The target was a DUF3800 domain-containing protein from Euryarchaeota archaeon RBG_13_57_23, with the sequence: MPLRLISVSRCFVFVDESGDLGFTKHSSRFVTLAAVLTHYPERLERIPHRIRRRRLKKSIKRVGELKFHNSSPAIRKAVLEMLMDLEDSRIASVTVEKAHGVDCQKRQRKWLYPDMAGQLISEVLRLEPNLRELHLVFDHRPFESSLGSIFDEYIRTMIGDECRRMGRIAPDVSVSRLDSLNSRGLQVADFVAGAINRRHESGDPSYYDIIHDGISAEKTMLL

The starting design was a 94-residue minibinder: GGGDSGDDAENKAQERPDRIRERALIRLKKKQLKKIKKQQRKVKKREKRLGPGGKLSKKQRKKDKKILKKQKRKLFSMKNLYRFILQQIREVRQ

Predicted complex (target, then binder):
Amino acid sequence: MPLRLISVSRCFVFVDESGDLGFTKHSSRFVTLAAVLTHYPERLERIPHRIRRRRLKKSIKRVGELKFHNSSPAIRKAVLEMLMDLEDSRIASVTVEKAHGVDCQKRQRKWLYPDMAGQLISEVLRLEPNLRELHLVFDHRPFESSLGSIFDEYIRTMIGDECRRMGRIAPDVSVSRLDSLNSRGLQVADFVAGAINRRHESGDPSYYDIIHDGISAEKTMLL
Amino acid sequence: GGGDSGDDAENKAQERPDRIRERALIRLKKKQLKKIKKQQRKVKKREKRLGPGGKLSKKQRKKDKKILKKQKRKLFSMKNLYRFILQQIREVRQ
């Protein structure tokens, strides 16, 4: 019984997007933010390492990292199946449909990603009610140079507010924004985001169906 | 937080992100100002070292001038971010 009173856990959350944040006629209709949650990031990080070692003989050599959009169907399925073989890993997502004909002001566009991330992390907090440490890893590329510091502070403020509303002790939070080339966890999150977004954007559920049982929280919003 | 009142729950949900945005921006503004003040002291200390009465060799002075240039570029970048944060606060409050 005392083990339940001392619930110390660290959760690593790797977040990537699929689709774009634009509102032009050439922009995607959907943007998805996907999180891969794990207590054992080294297990997750083995997936892209193993794929690259086994597949270096193939034409992926131009890209130093694995990405969903540049990968064959076979590689896409392999990454997602390896993820589903990990009992520790869970998926959360937020997808926004950009309403037809809605002109999103520049001011509102800059908050789209932070707002989606806030919704996603609220889902994570509900999935992990007893965390002591929360390690959030985002791809650095969605941010203008000045917005990264604002994003980090927004996320920390949102977590504090959400935990206070829930009546829980806030975990110790680290927020990292990394180049996906240097994070194998972000590379896996890229495939998850791609699978989810492709179901929405193209109506192709074939990759989504592989990960469906691992999705613990999923939200779709209309903008 | 009293965000679950039935008669204005939708309005609180819409306003909640704006309040969080503003609070985060104010926290960041305060943090950035502290960083600017610290960097200003570094620049002033380097300038004093290079000023009259300094006992640096010709080689040491050249190296210190390169460092000072980098420190001033960093300070300029920090001030630009501060101005951007102020602009974001004004936008959120509109």

The site lay on the target's helices. One stretch supplied R107, K110, W111 and D115. Another ran from S146 to R165, with nonpolar surface at L147, I150, Y154 and M158 beside the acidic E153, D161 and E162. The binder's first helix lay along this second stretch, and its second helix reached S146, I150, K110 and R107. All structures and effects described here were computed, not measured by experiment.

The first round made R21P and L25Y in the binder's first helix. R21 had rested against target W111 and Y154 and formed a salt bridge with D115, while L25 touched I150. Introduced into this binder, the pair was a large setback for predicted binding, and no reliable complex emerged. Proline disrupts helices and cannot pair with D115, and tyrosine may have crowded I150, so either could have been responsible.

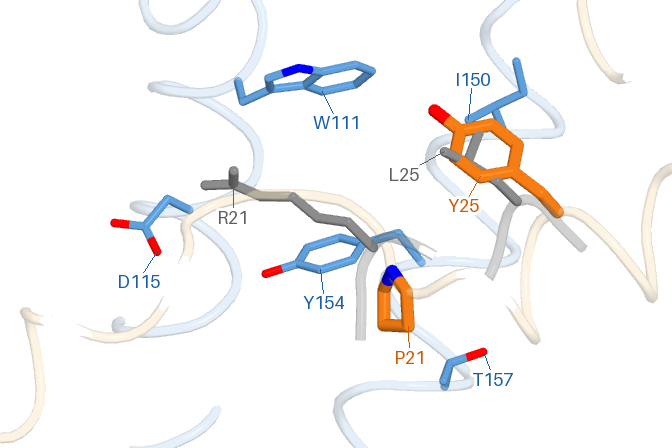
R21P and L25Y near target W111, D115, I150 and Y154, with old side chains in gray, new ones in orange and target residues in blue. Here and below, any dashes link polar atoms that lie close in one sampled model; the discussion ignores those that don't recur across predictions.

The next round, again on the starting design, combined R21K with R23F. Binder R23 had touched T157 and paired with D161, close to the like-charged R164. When these mutations were introduced, the modelled complex was tighter, and this variant became the current lead. K21 kept the arginine's contacts, including the bridge to D115. F23 still touched T157, giving up both the attraction to D161 and the possible repulsion from R164. Neither mutation could be credited separately.

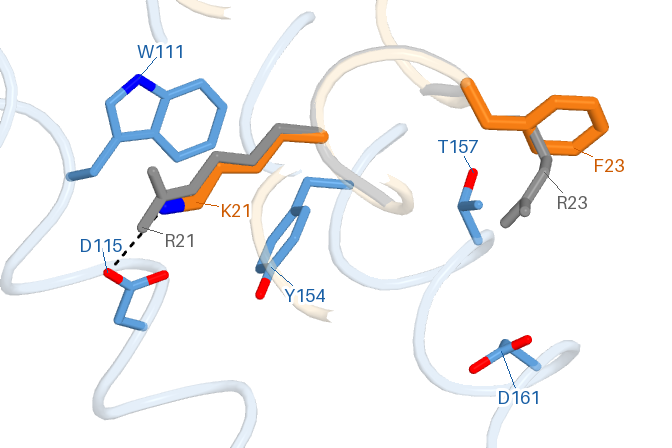
R21K and R23F with target W111, D115, Y154, T157 and D161.

V92F followed, in the second helix, where the valine's contact had been a backbone hydrogen bond to target R107. With V92F, the binder was predicted to bind more tightly, and the mutation was carried forward. F92 retained the hydrogen bond and also lay against R107. An aromatic ring is a good partner for arginine's flat, charged side chain, which probably explained the gain.

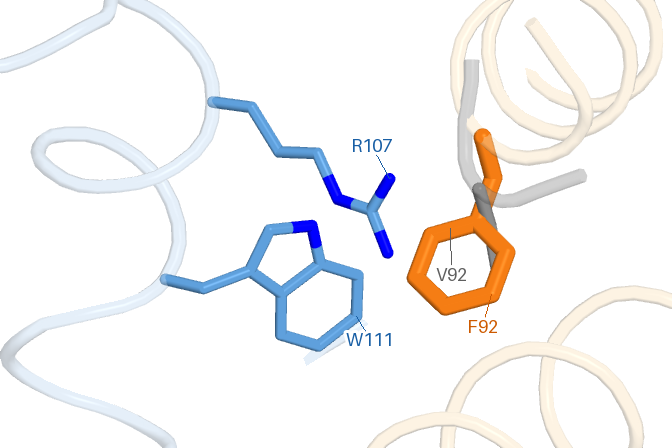
V92F beside target R107 and W111.

Also in the second helix, L81F replaced a leucine that touched target S146. Against the target, the L81F form was computed to perform on a par with the current lead, and it was not kept. The ring reached S149 as well as S146, but these small polar residues presumably offered it little greasy surface to bury.

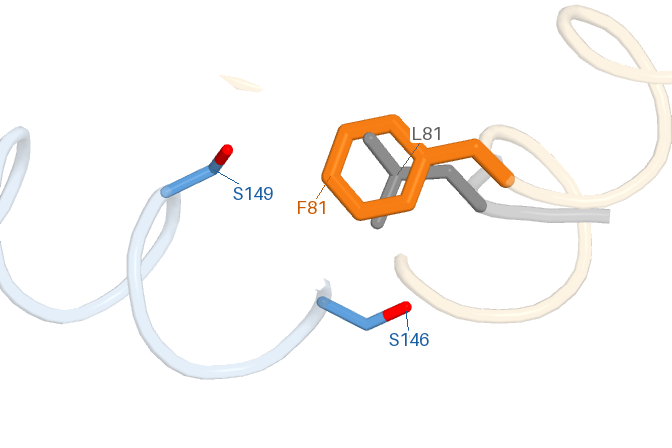
L81F beside target S146 and S149.

The fifth round paired L25A with F92M, changing the binder residues that lay against I150 and R107, respectively. The predicted consequence was greatly weakened binding, with no dependable placement on the target. Alanine would cover less of I150 and methionine lacks the ring that met R107, so both helices may have lost support at once.

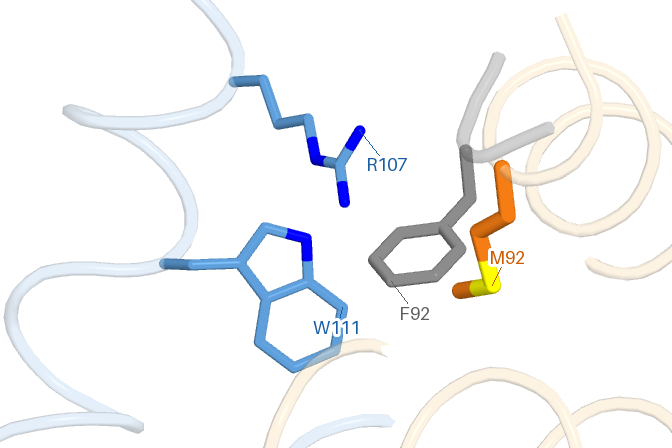
F92M, laid onto the earlier design's pose, with target R107 and W111.

A24H altered a small first-helix residue nestled against target E153, Y154 and T157. This mutation pushed predicted binding sharply downward. H24 touched Y154 and M158 and hydrogen-bonded to D161, but the whole binder shifted. Binder R27 now paired with D161, while R16 lost its hold on D161, E162 and R165. The likely explanation was that histidine did not fit where the helices approached closely, and the new bonds could not repay the displacement.

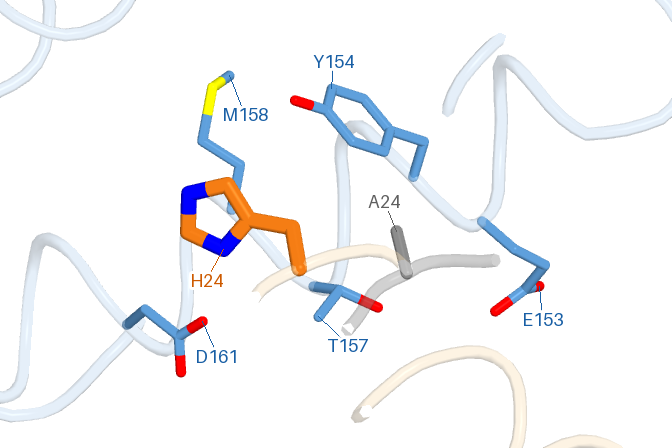
A24H among target E153, Y154, T157, M158 and D161.

Next came K21I, at the lysine that lay against target W111 and Y154 and paired with D115. Introduced alone, it was a large setback for modelled binding. I21 still touched both aromatic residues, but the salt bridge was gone. Nonpolar contact was evidently not enough here. Lysine and arginine each offer a hydrocarbon stem for the rings and a positive tip for D115, whereas isoleucine offers only hydrocarbon.

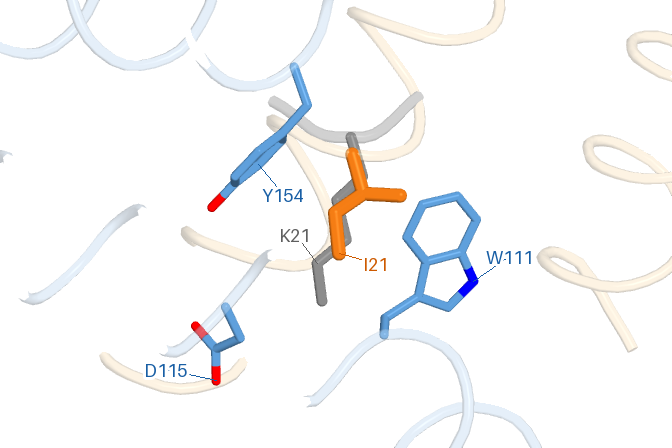
K21I with target W111, D115 and Y154.

The eighth round combined R16E and L25F. In the current lead, R16 formed salt bridges with target D161 and E162 and lay against R165, while L25 touched I150. When the two mutations were introduced, the predicted complex was far weaker and its arrangement uncertain. Glutamate would face two acidic neighbours, and phenylalanine might have been too bulky beside I150.

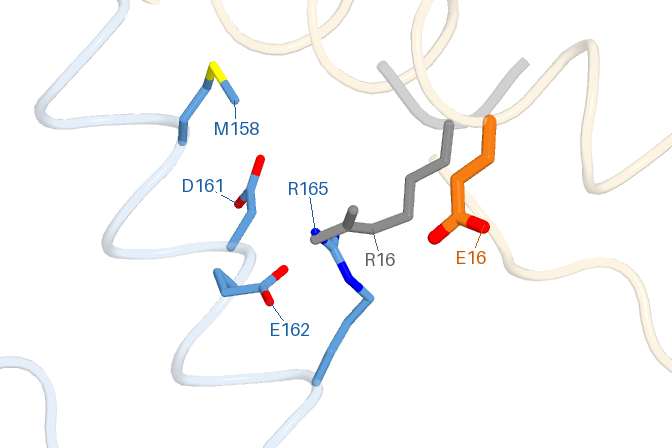
R16E near target M158, D161, E162 and R165.

K21I was then tried together with R27E, changing the binder residues that formed salt bridges with D115 and E153, respectively. With both, the binder was predicted to bind far less tightly, and it found no convincing position. A glutamate facing E153 should be repelled, but K21I had been very costly by itself, so the share due to R27E was unclear.

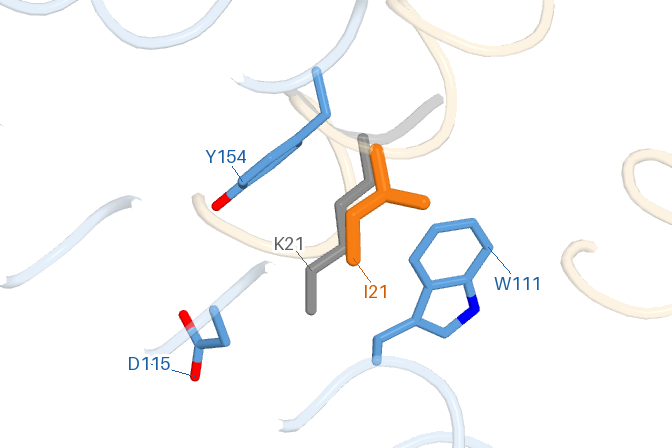
K21I shown against target W111, D115 and Y154.

The tenth round made I20M and L28I in the first helix. I20 had nestled among target Y154, T157, M158 and D161, and L28 among S149, I150 and E153. Against the target, this form was computed to perform worse than the current lead. The binder shifted, leaving M20 against R165 and I28 against E153 and Y154. As with A24H, R27 paired with D161 and R16 lost its contacts. Both substitutions preserved nonpolar character, which suggested that shape mattered at one or both positions.

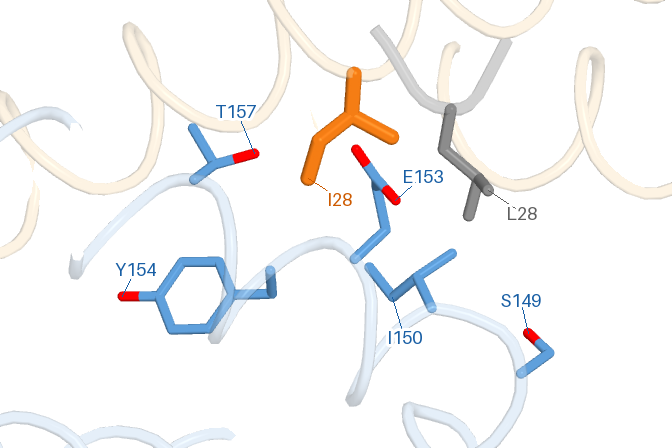
L28I with target S149, I150, E153, Y154 and T157.

I20W and R27Y came next, replacing the isoleucine seated by Y154 and M158 and the arginine paired with E153. The expected consequence was severely weakened binding, and the complex could not be modelled with confidence. Tryptophan may have been too large for the isoleucine's space, and tyrosine could not maintain the salt bridge.

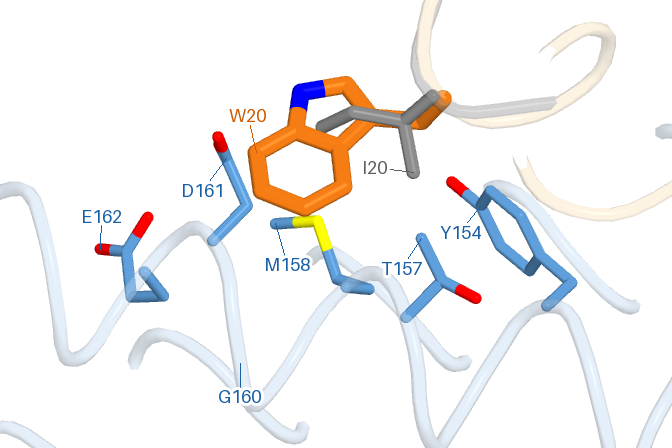
I20W, laid onto the earlier design's pose, near target Y154, T157, M158 and D161.

The twelfth round made two conservative mutations, R16K at the arginine bridging to target D161 and E162, and I20V at the isoleucine one helical turn away. Together they pushed predicted binding downward. K16 stayed against R165 but formed neither salt bridge. V20 kept the isoleucine's neighbours, and binder R27 settled against E153. Lysine's shorter reach or the looser fit of valine could have accounted for the decline.

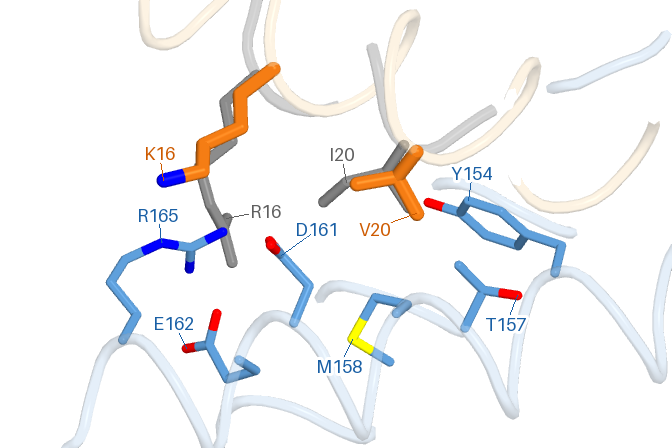
I20V and R16K with target Y154, T157, M158, D161, E162 and R165.

R16E was then combined with R27K, at the arginines paired with D161 and E162 and with E153, respectively. Introduced into the current lead, these mutations were a setback for computed binding. E16 lost its salt bridges and only grazed R165, whereas K27 lay against E153 and kept its bridge. The charge reversal was therefore the likelier cause, although it was not tested alone.

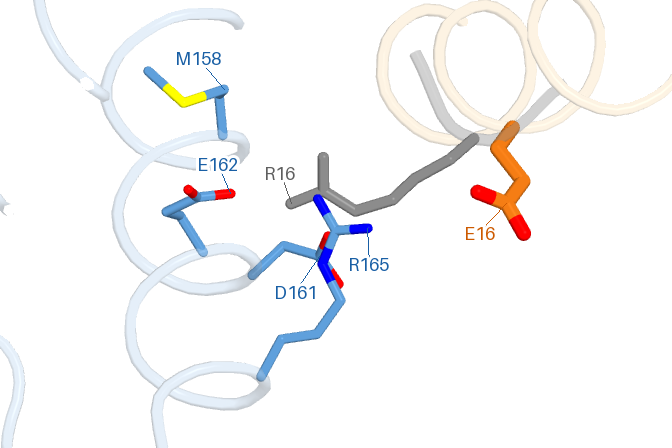
R16E beside target M158, D161, E162 and R165.

The following round made P17R and F23R in the first helix. P17 had only brushed target Y154, and F23 had rested on T157. When both were introduced, the predicted complex was tighter, and the variant became the current lead. The restored R23 paired with D161 again, still near R164, and R17 made glancing contact with D115, Q119 and Y154. R27 settled against E153, while R16 lost its bridges to D161 and E162, so these were apparently dispensable in this setting. Removing proline may have steadied the helix, and added positive charge may have suited the nearby acids, but the contributions were not separated.

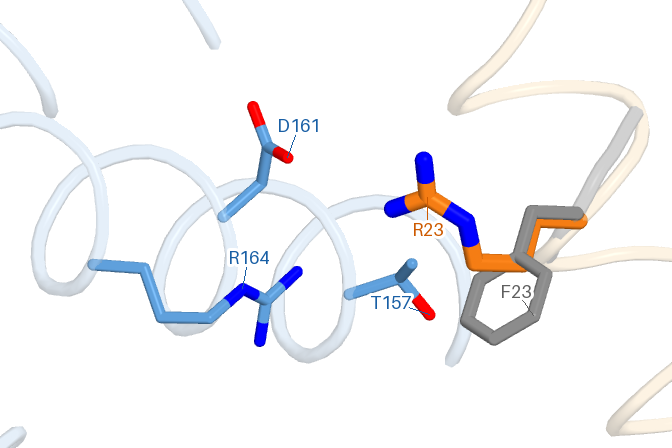
F23R with target T157, D161 and R164.

L25I and L28H then changed two binder leucines that both touched target I150, with L28 also meeting S149 and E153. With these mutations, the binder was predicted to bind less tightly. I25 touched W111 instead of I150, while H28 kept the leucine's neighbours and added a hydrogen bond to S149. That bond perhaps failed to compensate for poorer nonpolar cover over I150.

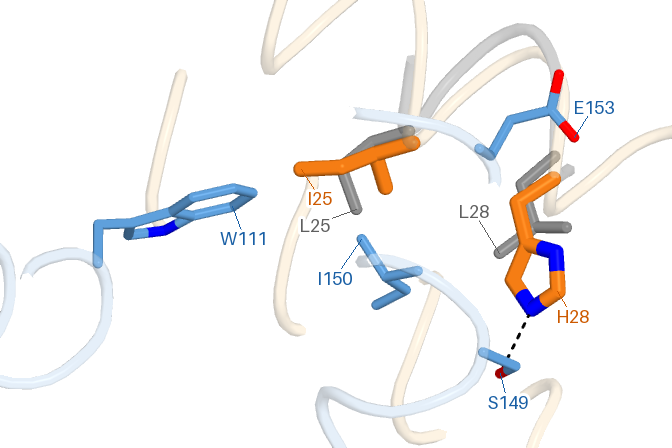
L28H and L25I with target W111, S149, I150 and E153.

Another round paired G54S, in a binder loop with no consistent target contact, with L81F, at the leucine touching S146. Against the target, this form was computed to perform about as well as the current lead, which was retained. S54 made no lasting contact either, and F81 again reached S149, consistent with the earlier indifference to a ring there.

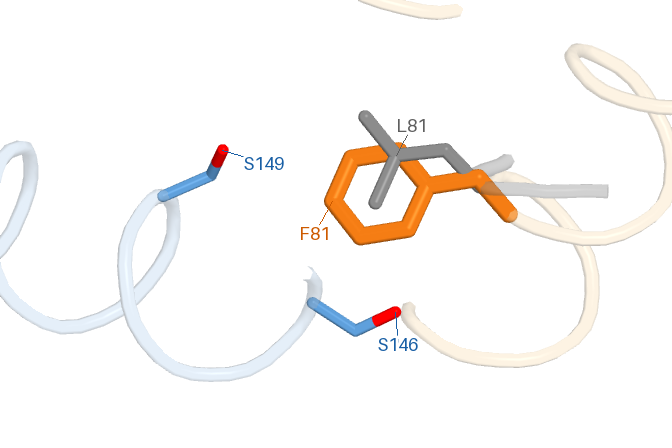
L81F next to target S146 and S149.

The best design overall carried P17R, R21K and V92F, with position 23 back at its original arginine. It was predicted to bind far better than the starting design, and its interface was modelled with confidence. Its sequence was: GGGDSGDDAENKAQERRDRIKERALIRLKKKQLKKIKKQQRKVKKREKRLGPGGKLSKKQRKKDKKILKKQKRKLFSMKNLYRFILQQIREFRQ

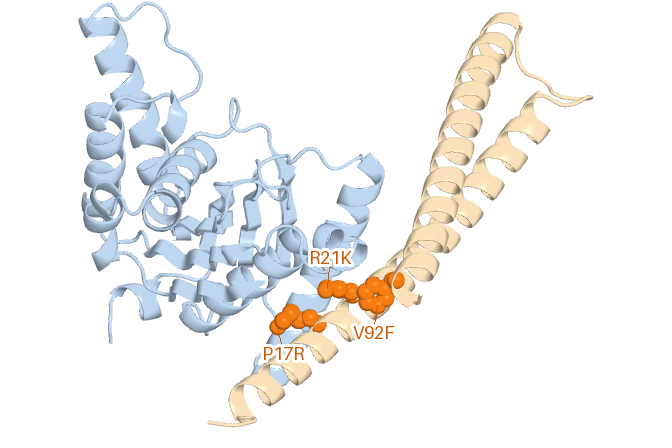
The whole final complex, with the target in pale blue, the binder in pale orange and side chains that differ from the start as orange spheres.

For this target, the predictions favored a closely fitted nonpolar helix face bordered by positive charges. The clearest evidence came from single mutations. Binder position 21 needed a long, positive side chain to lie against W111 and Y154 and reach D115, position 24 did much better with alanine than histidine, and position 92 benefited from an aromatic ring against R107.

Paired mutations gave less certain support for keeping I20 against Y154 and M158, L25 and L28 over I150, and a positive residue at 27 facing E153. Arginines at 17 and 23 were favored together, while position 81 accepted leucine or phenylalanine. The binder's K31 paired with E153, F84 covered L147 and I150, and Q88 and E91 held K110, though none of these was varied. The changes to avoid, on these predictions, were extra bulk at the close-packed centre, loss of the charge at 21, and probably proline within the first helix or acidic residues facing the target's own acids.